Designing a nanobody against the flagellar export chaperone FliS

Target, FliS from a Dehalococcoidia bacterium: MSADLTKGLELIRRLYRRADGLMAKAEAALEGGDVEGARPPLFKAQEVISELLKALDFKKGGELAENLRRLYIFVWERLVQAGLTADAAALADARKVWAGLQAAWEEVDA

Starting nanobody, numbered sequentially rather than by an antibody scheme: QVQLQESGGGLVQPGGSLRLSCAASGTDVSLIAMGWYRQAPGKERELVASINILNITKYAESVEGRFTISRDNVKNTLYLQMNSLKPEDTAMYYCRDLDSGSWGQGTQVTVSS

The two are predicted to dock like this:
């Protein structure tokens, strides 16, 4: 088993957990009526997703990279909506898709 | 509310082909994991094929190489292309939204000479 591949997948999983934790923090703030408290974790989650977008290699990644790009953009847009309008449903949409992505990465080389 | 409607089942001879469809509403098939299950009389429902949000597919060993799961995001529909059908493929086939756990009503596939 390649240690470098295993480390790359683990780094991706850690970044995904980081973004999920930030979304959960934002969700808790919105549930408590703290709209301003939700915005910093939403912004930080957007930054994590932006870095993941920048790391995609579309010329070498093929269909997987295109599908990841589509899903990252969807989540990013829902997070922007959540911050702009305190939209808890938009945040829930983002979190549902994010959980699906986390689960799908666990299936790579499993 | 997720609703799944299967179609495309029927009676077919061994070696024949069928394409099952699962029309979805209340969810976006491009944003979820989905699967096809089957249940033969007197047996437990078993996973036949699945496709996740990244389009990674998995198949039961008994159907690998013969069945293909796919989806059409524009039509919001999941498909199962079944080739080289055998009598042991006879079952009620169900579509499932793996994220919500919702099931369709099923479509009967019967492979008989």
């Amino acid at each position: 088993m390649s240690a470098d591949l295993t480390k790359g997948l683990e780094l991706i999983r850690r970044l995904y957990r980081r973004a999920d934790g930030l979304m959960a923090k934002a969700e808790a703030a919105l549930e408590g009526g703290d709209v301003e408290g939700a915005r910093p974790p939403l912004f930080k989650a957007q930054e994590v997703i932006s870095e993941l977008l920048k790391a995609l290699d579309f010329k070498k990644g093929g269909e997987l990279a295109e599908n990841l790009r589509r899903l990252y953009i969807f989540v990013w847009e829902r997070l922007v909506q959540a911050g702009l309008t305190a939209d808890a449903a938009a945040l829930a949409d983002a979190r549902k898709v994010w959980a699906g992505l986390q689960a799908a990465w666990e299936e790579v080389d499993a | 509310q997720v609703q799944l409607q299967e179609s495309g089942g029927g009676l077919v001879q061994p070696g024949g082909s069928l394409r099952l469809s699962c029309a979805a509403s209340g969810t976006d098939v491009s944003l979820i994991a989905m699967g096809w299950y089957r249940q033969a009389p007197g047996k437990e429902r078993e996973l036949v094929a699945s496709i996740n949000i990244l389009n990674i597919t998995k198949y039961a060993e008994s159907v690998e190489g013969r069945f293909t799961i796919s989806r059409d995001n524009v039509k919001n529909t999941l498909y199962l292309q079944m080739n080289s059908l055998k009598p042991e493929d006879t079952a009620m086939y169900y579509c499932r939204d793996l994220d919500s756990g919702s099931w369709g009503q099923g479509t009967q596939v019967t492979v008989s000479s």

All structures and outcomes here come from computer predictions, not from laboratory measurements.

1. The starting nanobody is the current lead, and it has no reliably predicted position on FliS, so its residues have no known contacts. Does putting glycine in place of its Ile32 (CDR1) and proline in place of its Leu54 (CDR2) sacrifice predicted binding strength? Result: Yes, predicted strength is sacrificed. The placement stays uncertain. Glycine loosens a backbone and proline restricts it, so either might disturb its loop.

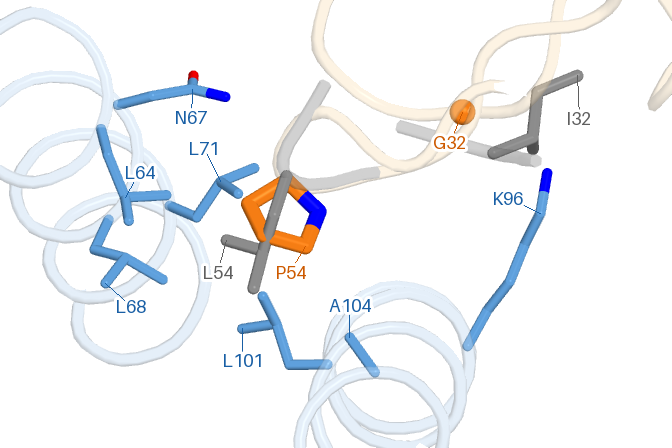
Proline in place of Leu54 and glycine in place of Ile32, with old side chains gray, new ones orange and target residues, including Leu64, Leu68 and Leu101, blue. Here and below, any dashes link polar atoms that lie close in one sampled model; some don't hold up in repeat predictions, and the text doesn't count them.

2. Binder Ser30 in CDR1 has no established partner. How does phenylalanine in its place look for binding? Result: Poor; predicted binding deteriorates. The aromatic ring brings no dependable binding position, so contacts cannot explain the loss.

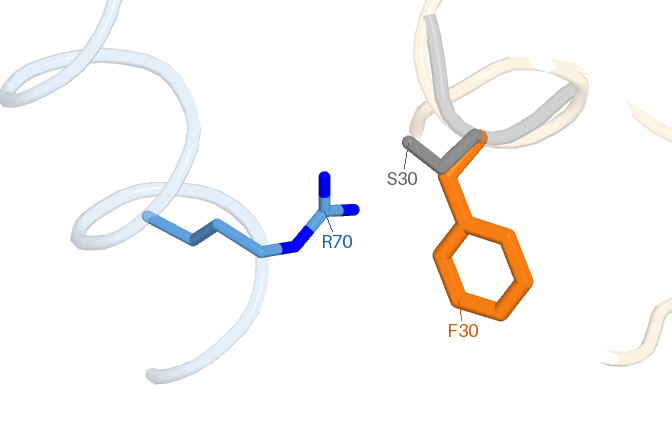
Phenylalanine in place of Ser30, shown with target Arg70.

3. If we introduce serine in place of binder Asn52, a CDR2 residue with no known contacts, should we expect improvement? Result: No, expect a decline. Serine is polar but has less reach than asparagine, though whether that matters is unclear while the complex remains unsettled.

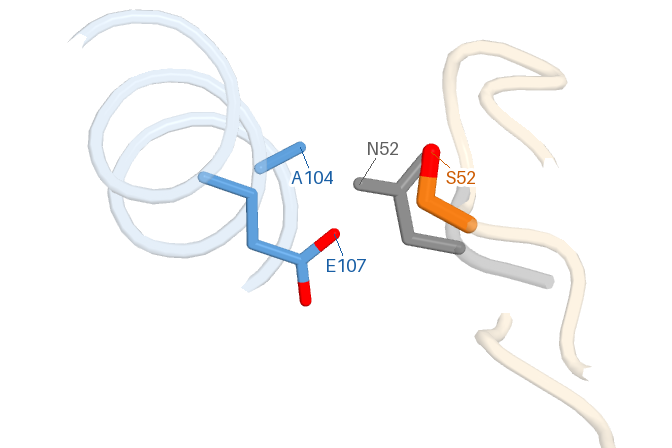
Serine in place of Asn52, shown with target Ala104 and Glu107.

4. Neither Leu31 (CDR1) nor Leu54 of the binder has a defined contact. How does a candidate with methionine in place of Leu31 and threonine in place of Leu54 stack up against the current lead? Result: Behind it in predicted binding. No trustworthy arrangement emerges, and the two substitutions cannot be judged separately.

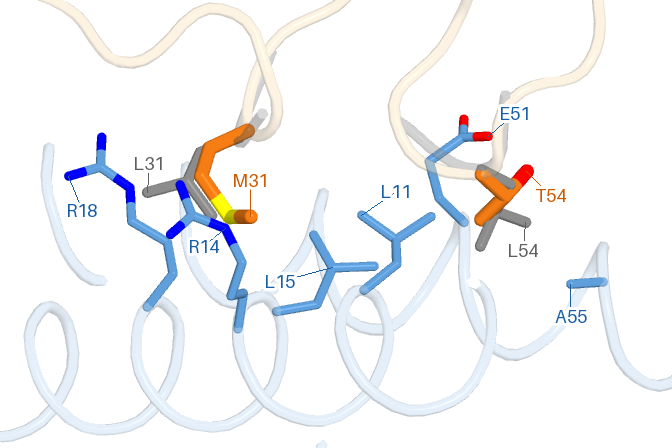
Threonine in place of Leu54 and methionine in place of Leu31, with the old binder overlaid on the new pose and target Leu11, Arg14, Leu15 and Arg18 drawn.

5. Does tyrosine in place of binder Ile32, whose partners are unknown, cost predicted binding strength? Result: Yes, predicted strength falls. Like the earlier candidate carrying glycine here, this one finds no definite site, leaving the cause open.

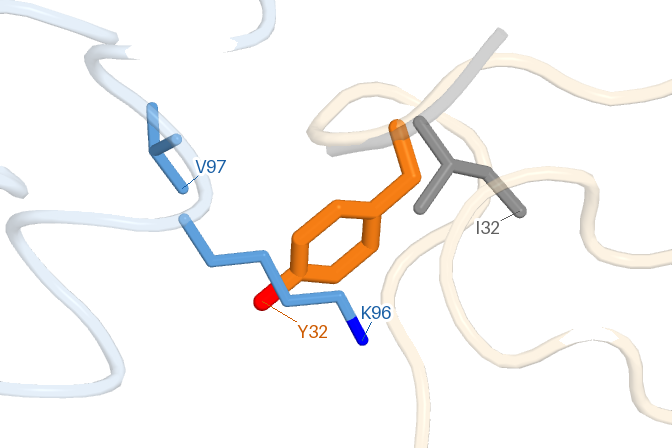
Tyrosine in place of Ile32, shown with target Lys96 and Val97.

6. How do tyrosine in place of Ser30 and leucine in place of Asn52, both binder residues without assigned contacts, look for binding? Result: Poor; modelled binding weakens. The docking is still doubtful. Each position has now been changed twice without benefit, which may favor the original small polar residues.

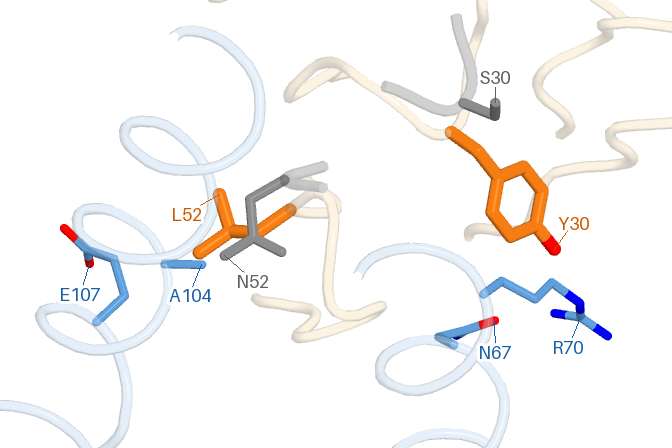
Tyrosine in place of Ser30 and leucine in place of Asn52, shown with target Asn67, Arg70, Ala104 and Glu107.

7. Binder Leu54 and Ile56 in CDR2 have no reliable contacts. With lysine in place of Leu54 and tryptophan in place of Ile56, should we expect a better binder? Result: No, a decline is predicted. The added charge and large ring fail to settle the nanobody on the target, and neither can be singled out.

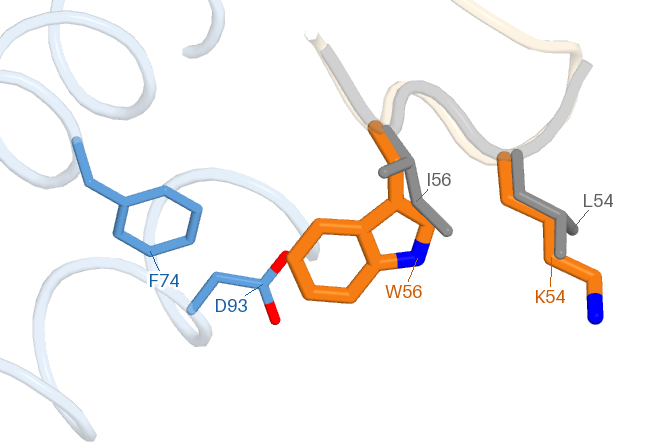
Lysine in place of Leu54 and tryptophan in place of Ile56, with the old binder overlaid on the new pose and target Phe74 and Asp93 drawn.

8. How does a candidate with alanine in place of Thr27 (CDR1) and asparagine in place of Leu54, neither of which has a known partner, compare with the current lead? Result: Behind it in computed binding, again without a credible placement. Every candidate lacking binder Leu54 has so far done worse, but each also carries a second substitution.

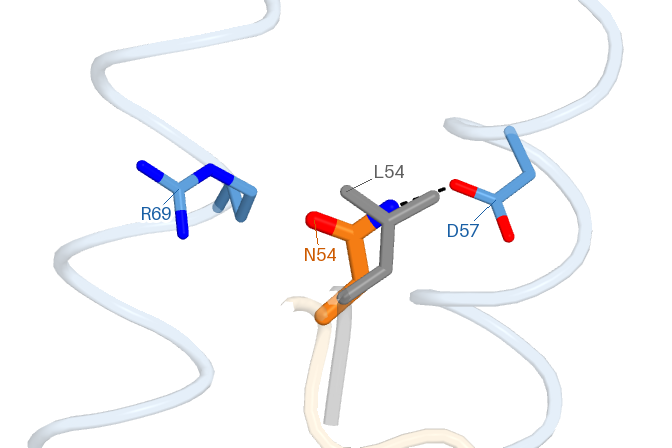
Asparagine in place of Leu54, with the old binder overlaid on the new pose and target Asp57 and Arg69 drawn.

9. Binder Asp99 in CDR3 has no identifiable contact. Does asparagine in its place sacrifice predicted binding strength? Result: No, predicted strength improves, and this candidate becomes the current lead. The nanobody now takes a definite position, with CDR1 and CDR2 against the target's helices. Asn99 itself makes no lasting contact, so any benefit from removing the negative charge is presumably indirect.

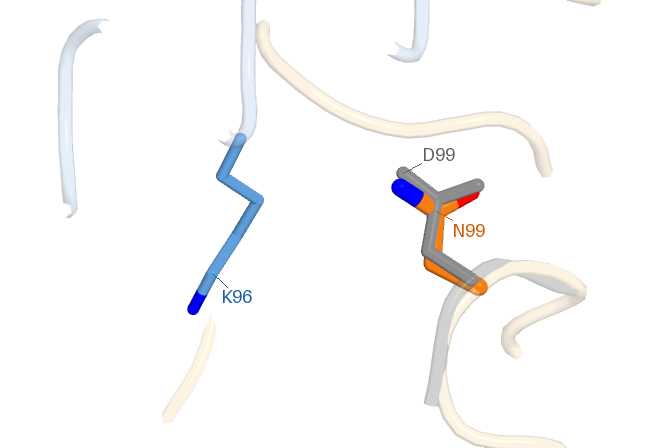
Asparagine in place of Asp99, shown with target Lys96.

10. Binder Leu31 rests against target Phe74 and Val97, while binder Ile53 in CDR2 nestles among target Leu71, Val97, Gly100 and Leu101. How do phenylalanine in place of Leu31 and tyrosine in place of Ile53 look for binding? Result: Very poor; predicted binding deteriorates sharply, and the placement becomes uncertain again. This largely nonpolar surface may lack room for the rings, although either one alone could be responsible.

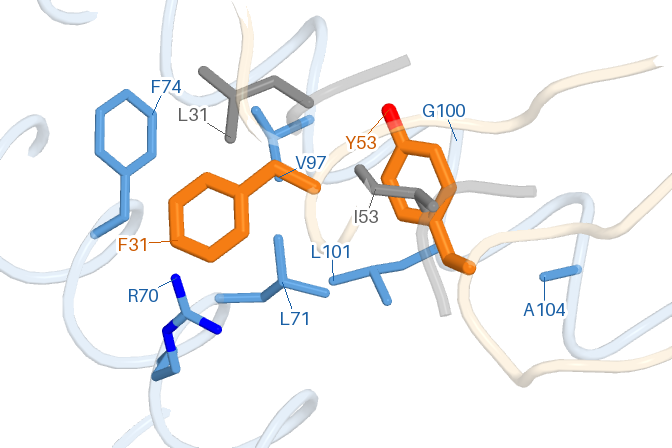
Tyrosine in place of Ile53 and phenylalanine in place of Leu31, shown with target residues including Leu71, Phe74, Val97 and Leu101.

11. If we introduce glutamate in place of binder Ile53, which meets target Leu71, Val97, Gly100 and Leu101, should we expect improvement? Result: No, expect a decline. Glu53 touches only target Gly100 and Ala104, and the backbone hydrogen bond between binder Ser30 and target Arg70 disappears. Binder Leu31, Leu54 and Ile56 pick up target Leu71, Trp105 and Glu107, respectively, but this apparently does not repay the nonpolar packing lost at position 53.

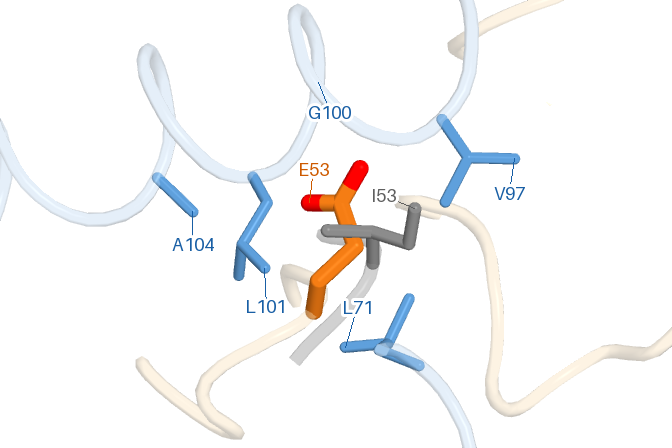
Glutamate in place of Ile53, shown with target Leu71, Val97, Gly100, Leu101 and Ala104.

12. Binder Ile53 occupies that same patch, and binder Leu54 lies against target Leu64, Leu68, Leu101 and Ala104. How does a candidate with leucine in place of Ile53 and valine in place of Leu54 stack up against the current lead? Result: Roughly level in predicted binding, so the lead stays. Leu53 keeps target Leu71, Gly100 and Leu101, while the shorter Val54 reaches only target Leu64. Retaining aliphatic side chains may be what makes the thinner packing tolerable.

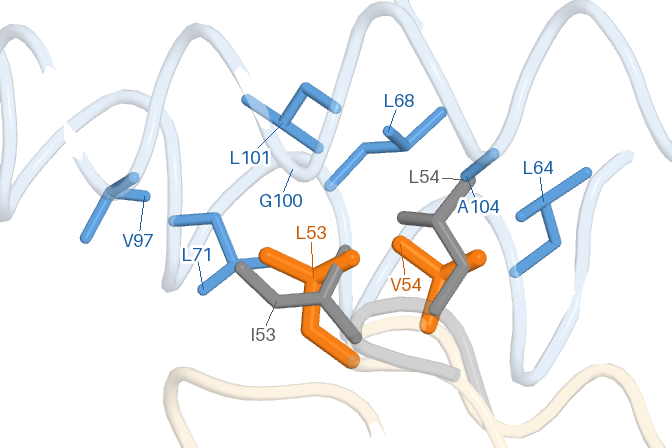
Leucine in place of Ile53 and valine in place of Leu54, shown with target residues including Leu64, Leu68, Leu71 and Leu101.

13. Beside the patch held by binder Ile53, binder Asn55 in CDR2 only grazes target Glu63 and Asn67. Does glutamate in place of Ile53, with valine in place of Asn55, sacrifice predicted binding strength? Result: No, predicted strength improves, and both substitutions enter the current lead. Glu53 forms a backbone hydrogen bond with target Asn67 and touches target Leu71, Gly100 and Ala104, while Val55 presses against target Glu63. Binder Ser30 trades its backbone hydrogen bond from target Arg70 to Asn67, and binder Leu31 and Leu54 gain target Leu71 and Trp105, respectively. Because glutamate alone does worse, valine appears to make the difference in this pairing, perhaps by seating the loop more snugly.

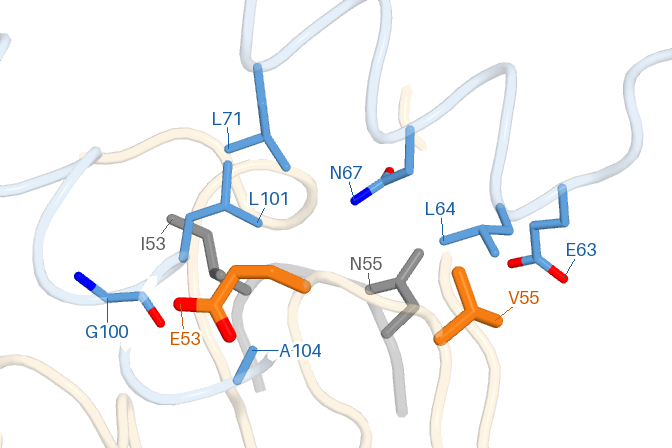
Glutamate in place of Ile53 and valine in place of Asn55, shown with target residues including Glu63, Asn67, Leu71 and Ala104.

14. Binder Ile56 just brushes target Ala104 and Val108, and binder Leu98 in CDR3 has no persistent contact. How do valine in place of Ile56 and arginine in place of Leu98 look for binding? Result: Very promising; predicted binding improves greatly, and the current lead takes both. Val56 sits against target Glu107 and Val108, and Arg98 forms a salt bridge with that glutamate, which binder Lys58 gives up. Binder Asn52 gains a hydrogen bond to the backbone of target Ala104, binder Leu31 shifts from target Phe74 to Asn67 and Arg70, and binder Glu53 leaves target Gly100. Charge pairing and closer packing could both contribute, but this candidate cannot divide the credit.

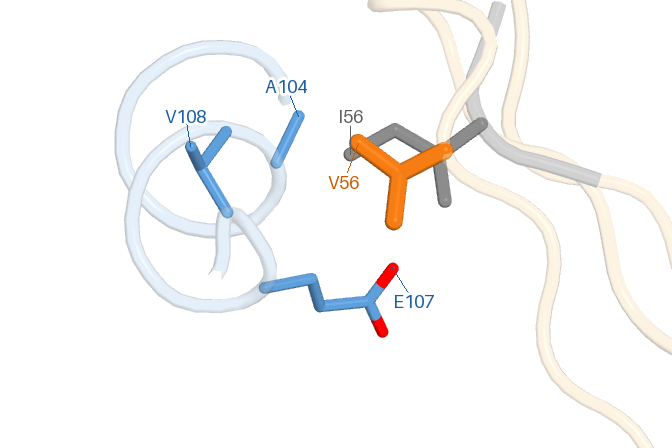
Valine in place of Ile56, shown with target Ala104, Glu107 and Val108.

15. Binder Ile32 makes no consistent contact with FliS. If we introduce threonine in its place, should we expect improvement? Result: Yes, improvement is expected, and this becomes the current lead. Thr32 also stays clear of the target, so contacts do not explain the gain. A smaller, polar side chain that keeps isoleucine's branching may suit the shape of CDR1.

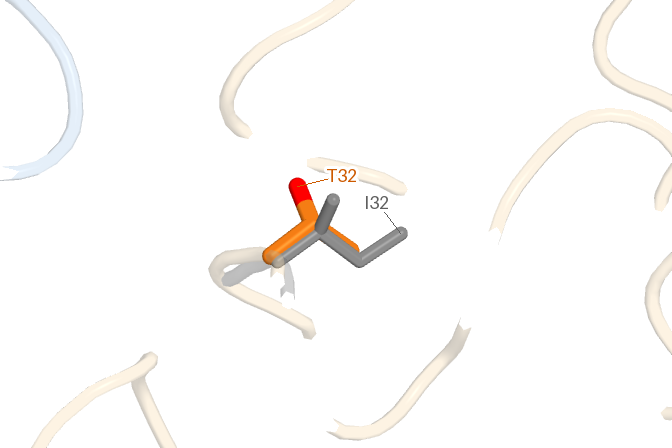
Threonine in place of Ile32, with no target residue close enough to draw.

16. Binder Arg98 forms a salt bridge with target Glu107. How does the candidate with asparagine in its place compare with the current lead? Result: Behind it in predicted binding. Asn98, shorter and uncharged, holds no steady contact. Binder Lys58 also loses a hydrogen bond to the backbone of target Glu107 and a salt bridge with target Asp109, suggesting that arginine helps anchor this whole acidic edge.

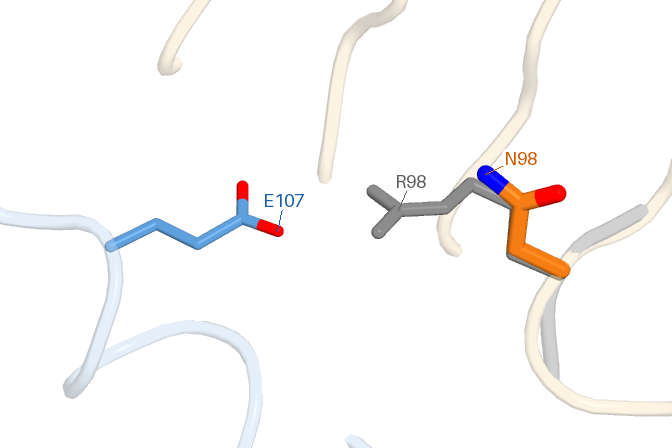
Asparagine in place of Arg98, shown with target Glu107.

17. Binder Leu31 packs against target Asn67, Arg70 and Leu71. Does serine in its place sacrifice predicted binding strength? Result: Yes, predicted strength drops steeply, and the lead stays. Ser31 retains only target Asn67. It is probably too short and polar to cover target Leu71 and the hydrocarbon stem of target Arg70.

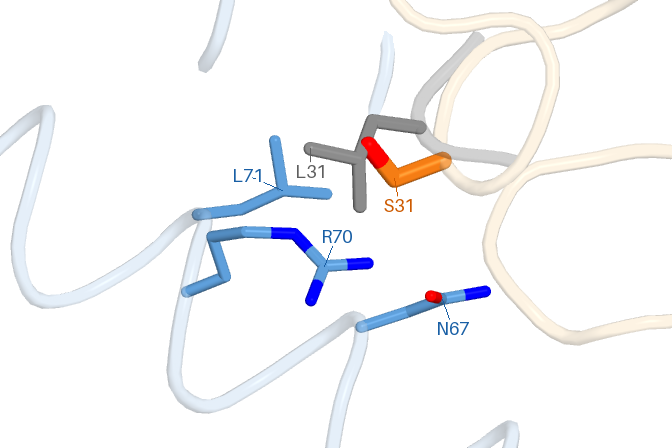
Serine in place of Leu31, shown with target Asn67, Arg70 and Leu71.

The best design is candidate 15, which carries Thr32, Glu53, Val55, Val56, Arg98 and Asn99. It has a confidently modelled interface and is predicted to bind far better than the start.

Final nanobody: QVQLQESGGGLVQPGGSLRLSCAASGTDVSLTAMGWYRQAPGKERELVASINELVVTKYAESVEGRFTISRDNVKNTLYLQMNSLKPEDTAMYYCRDRNSGSWGQGTQVTVSS

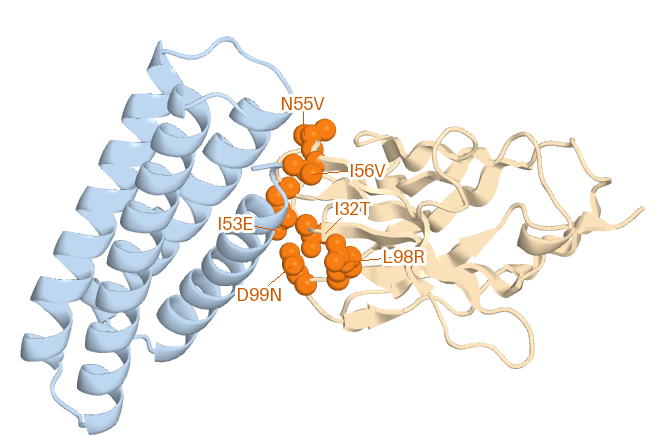
The whole final complex, with the target pale blue, the binder pale orange and side chains that differ from the start as orange spheres.

What does FliS want from a binder? The predictions favor moderately sized aliphatic side chains against its helices. Binder Leu31 covers target Asn67, Arg70 and Leu71, and binder Leu54 meets target Leu68, Ala104 and Trp105, although valine there is tolerated alongside Leu53. Binder Val55 lies against target Glu63 and Leu64, and binder Val56 against target Glu107.

Around that packing, the predictions favor complementary charges. Binder Arg98 pairs with target Glu107, binder Lys58 with target Asp109, binder framework Arg71 with target Glu63, and binder Asp28 with target Arg70. Of these, only Arg98 is tested by a substitution of its own. Binder Ser30 and Glu53 make backbone hydrogen bonds with target Asn67, and binder Asn52 hydrogen-bonds to target Glu107 and the backbone of target Ala104. Away from direct contact, threonine at binder position 32 and asparagine at 99 are preferred.

The predictions argue against a small polar residue at binder position 31, aromatic rings at 31 and 53 together, glutamate at 53 without valine at 55, and giving up the long, positively charged side chain at 98.